# Nanobody design against a bacterial sulfotransferase family protein

The starting design was a 125-residue nanobody (VHH) that sat with all three CDR loops against a bacterial sulfotransferase family protein, on a surface of helices, strands and connecting loops. No affinity measurements underlie this account; the structures and outcomes are all computed predictions.

Target sequence, possibly one domain of the protein: MSDLGTRPKILALWSAPRSRSTAFFRMMCERGDFQVLHEPFSYLAEFGQVEVDGEQRRTEADVLAAMRTTAGRSPLFFKDTTDERYPGVLADRRFLGEDAAHTFIIRHPAETIASYHAVNPDVRRHQIGFEAQYELFQAAWEATGRTPVVIDGNDLVERPEAVVEAYARATGIPYLEKALSWQPESRKEWRPSERWHSDVSTSSGFTAERRKHDVDVASHPVLGGYLEHHLPFYEKLRAHRLAV

Starting design: QVQLVESGGGSVQAGGSLRLSCAASGQTFSLLLLGWFRQAPGKEREGVAALLTIVGTPYYADSVKGRFTVSLDNAKNTVYLQMNSLKPEDTALYYCAASSLWFRPWTRPSFYSYWGQGTQVTVSA

Residues are numbered sequentially along each chain, not by an antibody scheme. In the binder's CDR1, Gln27 hydrogen-bonded to target Gln49, Phe29 lay against target Tyr43, Phe47, Gln49 and Val50, and Leu32 met target Phe25 and His38. In CDR2, Leu52, Ile54 and Val55 covered the target helix carrying Phe25, Arg26 and Cys29.

In CDR3, Ser100 hydrogen-bonded to target Glu51, and Leu101 rested on target Leu37 and Thr70. The binder's Trp102 made a backbone-to-backbone hydrogen bond with target Val36, and its Arg104 formed a salt bridge with target Glu30. Each candidate was made from the running best, initially this design, and compared with it.

## 1. Leu31 to Gln and Arg104 to His

With Leu31 to Gln in CDR1 and Arg104 to His in CDR3, the complex was predicted to be more loosely bound. Leu31 had only grazed target Glu51, whereas Arg104 had paired with target Glu30 and leaned on Gly32. The candidate could not be placed reliably, so its new contacts were unknown. Histidine is shorter than arginine and mostly uncharged, making a lost salt bridge a reasonable guess, though the two changes were not separated. Neither was kept.

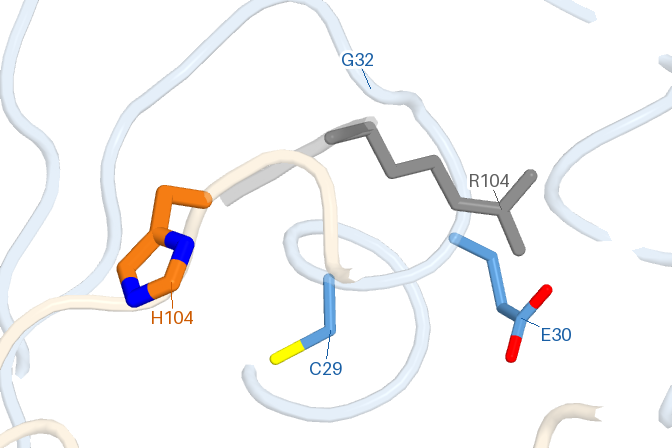
Arg104 to His near target Cys29, Glu30 and Gly32, laid onto the earlier pose, with the old side chain gray, the new one orange and target residues blue. Each close-up shows one of several predicted models, with close polar atoms joined by dashes; the text goes by what most predictions agree on, which may be fewer bonds.

## 2. Thr57 to Arg

With Thr57 to Arg in CDR2, the binder was expected to bind the target far worse. The threonine had sat at the fringe of the interface, brushing target Arg26 and Glu30. No dependable pose emerged for the arginine. A long, positive side chain might have crowded or repelled target Arg26, but no contacts were available to confirm this. The starting design remained the running best.

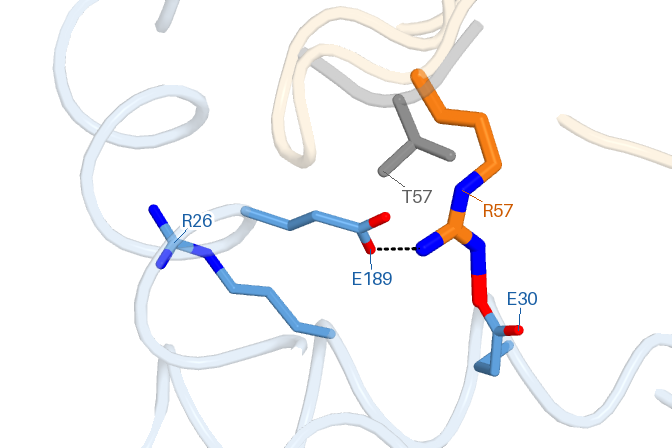
Thr57 to Arg, shown with target Arg26, Glu30 and Glu189.

## 3. Leu32 to Tyr and Leu101 to Pro

In the candidate with Leu32 to Tyr in CDR1 and Leu101 to Pro in CDR3, predicted recognition of the target was much poorer than in the running best. Both leucines had made nonpolar contacts, Leu32 with target Phe25 and His38, and Leu101 with target Leu37 and Thr70. The new arrangement was too uncertain to read. Tyrosine may have been too bulky, or proline may have distorted the loop just before its backbone bond to target Val36. Both changes were dropped.

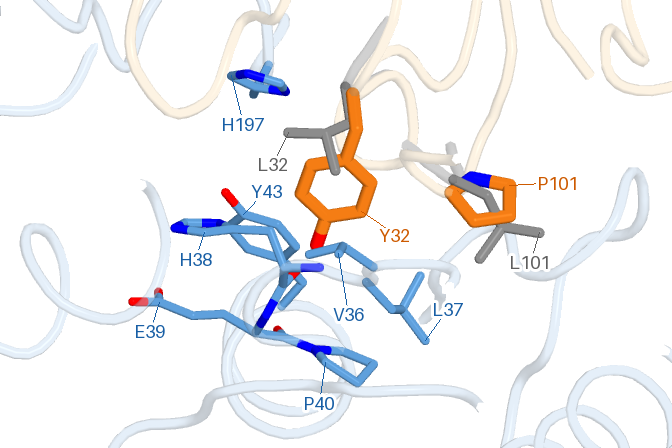
Leu32 to Tyr and Leu101 to Pro, laid onto the earlier pose, with target residues including Leu37, His38 and Tyr43.

## 4. Leu52 to Asn

According to the model, Leu52 to Asn in CDR2 likely enhanced binding. The leucine had pressed against target Cys29, which the smaller, polar asparagine hardly reached. The binder also settled into a different position, where its Leu32 gained contact with target Val36. Less bulk at position 52 may have allowed a better fit elsewhere. This candidate became the running best.

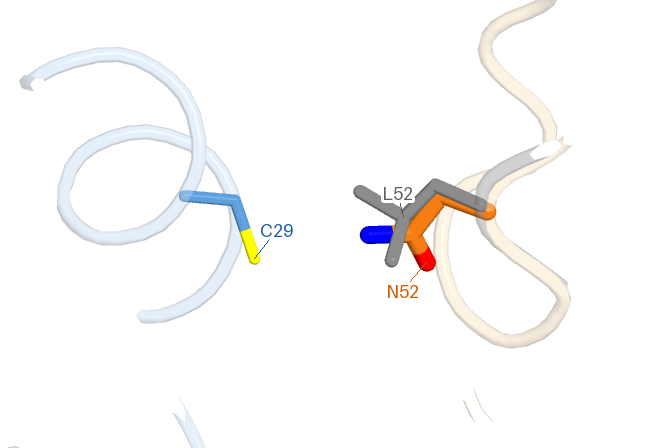
Leu52 to Asn beside target Cys29.

## 5. Tyr114 to Phe

After Tyr114 to Phe in CDR3, the binder was predicted to hold the target about as tightly as the running best. The ring stayed against target Glu51 and also reached Gly54. Elsewhere, binder Leu32, Leu51 and Ile54 picked up contacts with target Leu37, Trp190 and His197, respectively, without a clear net benefit. The tyrosine hydroxyl seemed dispensable, but the change was not carried forward.

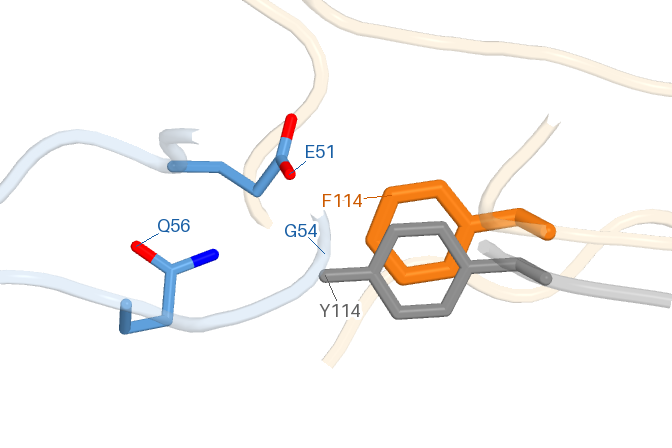
Tyr114 to Phe, shown with target Glu51, Gly54 and Gln56.

## 6. Ile54 to Leu and Thr57 to Ala

The binder bearing Ile54 to Leu and Thr57 to Ala, both in CDR2, underperformed the running best in the prediction. Leucine met target Phe25 and His38 just as isoleucine had. Alanine kept the threonine's faint contact with target Arg26 but lost those with Glu30 and Trp190. Such small differences did not clearly explain the result, and both changes were set aside.

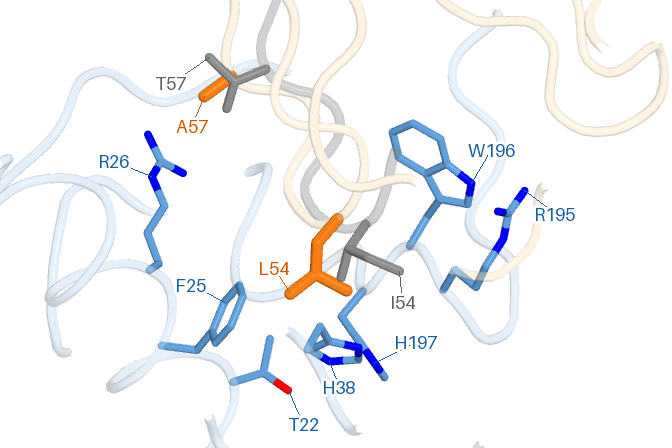
Ile54 to Leu and Thr57 to Ala, with target residues including Phe25, Arg26 and His38.

## 7. Leu32 to Tyr and Tyr114 to Ser

With Leu32 to Tyr in CDR1 and Tyr114 to Ser in CDR3, the modelled complex seemed far more loosely bound. Leu32 had been nestled against target Phe25 and Val36, and Tyr114 had covered target Glu51. The candidate had no trustworthy placement. Its resemblance to candidate 3 suggested that position 32 lacked room for tyrosine, although losing the ring at 114 could also have mattered. Neither change was retained.

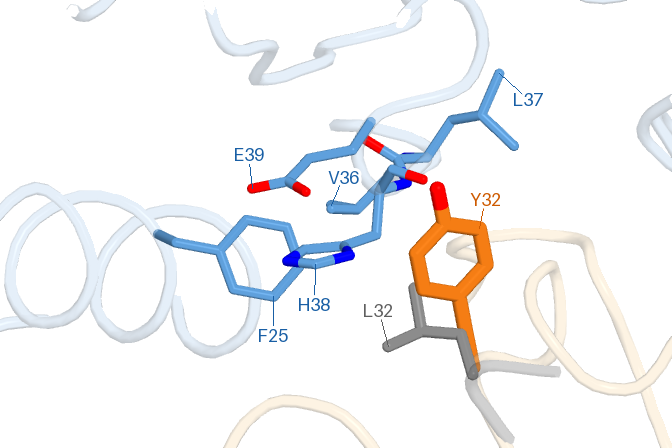
Leu32 to Tyr, laid onto the earlier pose, with target residues including Phe25, Val36 and His38.

## 8. Val55 to Leu and Pro58 to Thr

With Val55 to Leu and Pro58 to Thr in CDR2, the binder was expected to bind the target better. Valine had rested only on target Arg26, while the longer leucine spanned Phe25, Arg26 and Cys29. Position 58 made no consistent target contact before or after. Broader nonpolar coverage of the helix was a plausible cause, though replacing the proline could also have relaxed the loop. Both changes entered the running best.

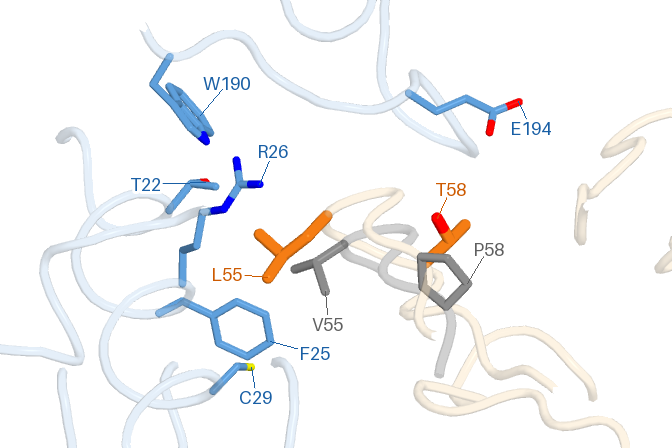
Val55 to Leu and Pro58 to Thr, with target residues including Phe25, Arg26 and Cys29.

## 9. Asn52 to Tyr

In the candidate with Asn52 to Tyr in CDR2, computed recognition of the target was far poorer than in the running best. Asparagine had just skimmed target Cys29, and with tyrosine the model found no convincing pose. Asparagine had come out ahead of leucine, and tyrosine now fell well behind it, suggesting that space here was tight. Asn52 stayed.

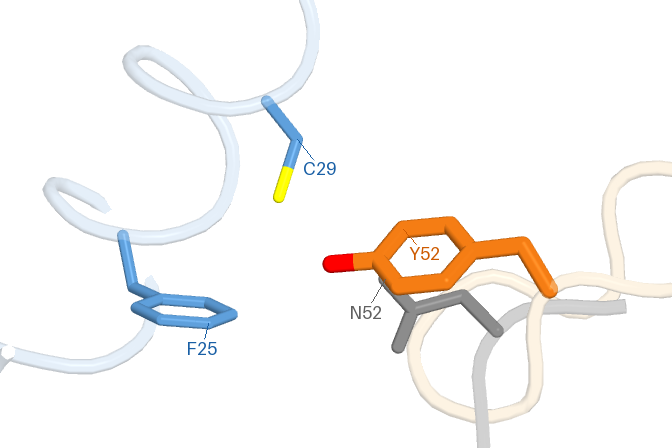
Asn52 to Tyr, shown with target Phe25 and Cys29.

## 10. Leu31 to Ile, Leu101 to Phe and Ser113 to Thr

The model indicated that Leu31 to Ile in CDR1, together with Leu101 to Phe and Ser113 to Thr in CDR3, likely diminished binding greatly. Leu31 had been marginally in contact with target Glu51, and Ser113 with target Asp53 and Gly54. Leu101 had been more engaged, lying against target Leu37, Asp53 and Thr70. A rigid ring may have fitted that site badly, but with three changes and no reliable pose, the cause stayed open. None was kept.

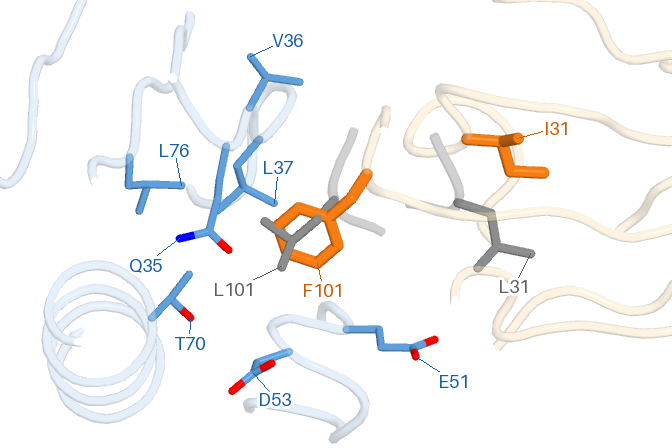
Leu101 to Phe and Leu31 to Ile, with target residues including Leu37, Glu51, Asp53 and Thr70.

## 11. Arg104 to Ile

After Arg104 to Ile in CDR3, the binder was predicted to hold the target much more loosely. Arginine had supplied the salt bridge to target Glu30 and the contact with Gly32. The candidate's position was uncertain, but a short, uncharged isoleucine cannot form that ion pair. This single change, consistent with candidate 1, suggested that the site needed a long, positive side chain. Arg104 was retained.

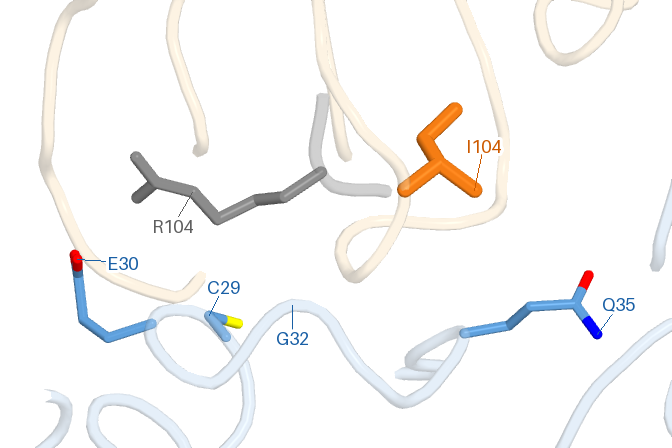
Arg104 to Ile, laid onto the earlier pose, with target Cys29, Glu30, Gly32 and Gln35.

## 12. Thr57 to Arg

The binder bearing Thr57 to Arg, now alongside Asn52, Leu55 and Thr58, fell far short of the running best in the prediction. Threonine had lightly touched target Arg26. Arginine formed a salt bridge with target Glu30 but brought its charge close to that of Arg26.

The binder moved, its Phe103 meeting target Phe34 and its Ser113 hydrogen-bonding to the backbone of target Gly54. Meanwhile, binder Ser100 and Leu101 lost their contacts with target Asp53. Repulsion and displacement seemed to outweigh the new salt bridge, and the change was again discarded.

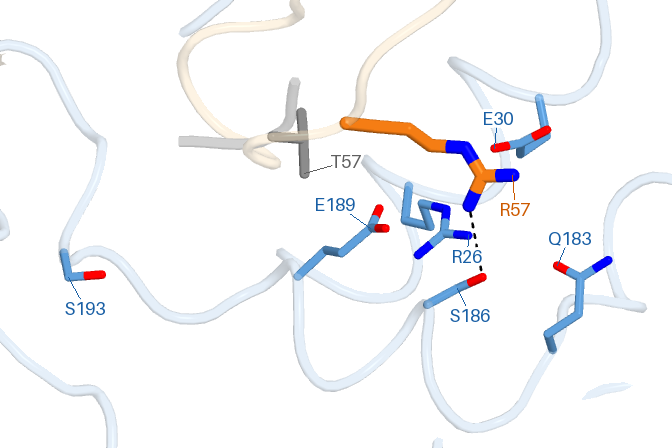
Thr57 to Arg, with target residues including Arg26, Glu30 and Glu189.

## 13. Leu34 to His and Leu101 to Tyr

With Leu34 to His in CDR1 and Leu101 to Tyr in CDR3, the complex was computed to be far more loosely bound. Neither residue at position 34 engaged the target consistently. Tyr101 kept the leucine's contacts with target Leu37, Asp53 and Thr70, reached Leu76 and hydrogen-bonded to Thr70. Binder Tyr114 also gained a hydrogen bond to target Glu51.

However, binder Ser100 lost its hydrogen bonds to the backbone of target Glu51 and Asp53. The larger ring may have pushed its neighbor out of place, or His34 may have disturbed the nanobody's own packing. Both changes were dropped.

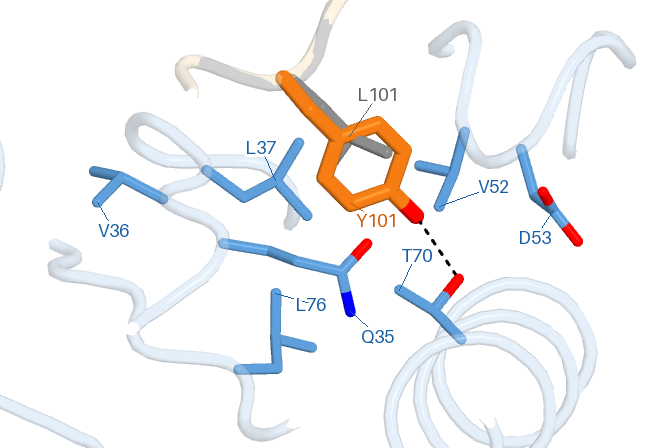
Leu101 to Tyr, with target residues including Leu37, Asp53, Thr70 and Leu76.

## 14. Thr57 to Ser, Trp102 to Phe and Phe111 to Gln

With Thr57 to Ser in CDR2, and Trp102 to Phe and Phe111 to Gln in CDR3, the binder was expected to bind the target better. Serine brushed target Arg26 as threonine had, and position 111 still had no regular target contact. Phe102 kept the contact with target Cys29 and the backbone bond to Val36, but gave up tryptophan's hydrogen bond to the Cys29 backbone and its packing against Val36.

As the binder repositioned, its Ser100 lost the bond to the backbone of target Glu51, and its Leu101 left target Asp53. These contacts did not explain the gain, and no single change could be credited. All three were carried forward.

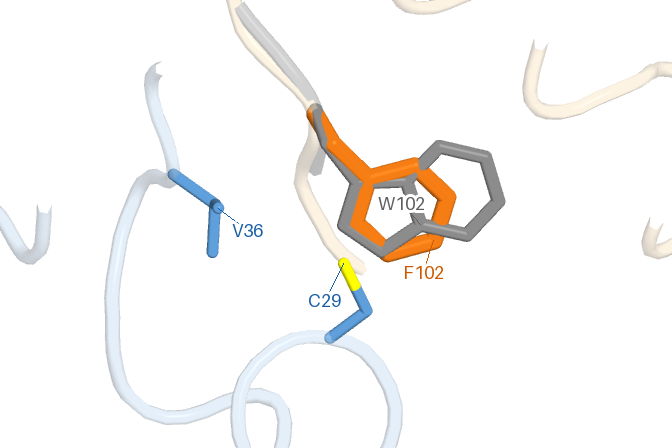
Trp102 to Phe, shown with target Cys29 and Val36.

## The final design

Candidate 14 was the best overall, with a confidently modelled interface and predicted binding far better than that of the starting design. It carried Leu52 to Asn, Val55 to Leu, Thr57 to Ser, Pro58 to Thr, Trp102 to Phe and Phe111 to Gln.

Final sequence: QVQLVESGGGSVQAGGSLRLSCAASGQTFSLLLLGWFRQAPGKEREGVAALNTILGSTYYADSVKGRFTVSLDNAKNTVYLQMNSLKPEDTALYYCAASSLFFRPWTRPSQYSYWGQGTQVTVSA

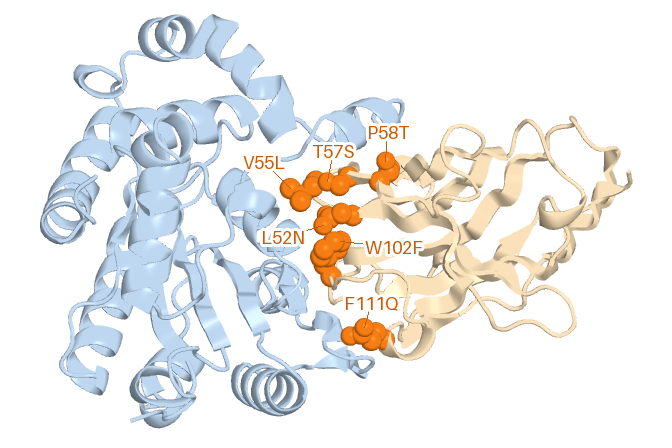
The whole final complex, with the target pale blue, the binder pale orange and the side chains that differ from the start as orange spheres.

## What this target wants from a binder

The predictions favored medium-sized aliphatic side chains over the target's nonpolar patch. In the final design, binder Leu32, Ile54 and Leu55 surrounded target Phe25 and between them reached Arg26, Cys29, Val36, Leu37 and His38. Binder Leu101 covered target Leu37 and Thr70, and an aromatic residue at 102 lay on target Cys29 while its backbone paired with Val36.

Around that patch, the predictions favored binder Arg104 opposite target Glu30, with small polar residues at 52 and 57. Binder Ser100 hydrogen-bonded to target Glu51 and the Asp53 backbone, and either Tyr or Phe at 114 served against Glu51. Binder Gln27, Phe29 and Ser30 held the edge formed by target Tyr43, Phe47, Gln49 and Gln56, but were never varied.

The clearest changes to avoid, each predicted to weaken binding greatly on its own, were tyrosine at 52, arginine at 57 beside target Arg26, and isoleucine in place of Arg104. Tyrosine at 32 and proline or an aromatic ring at 101 also looked unfavorable, although they were tried only alongside other changes.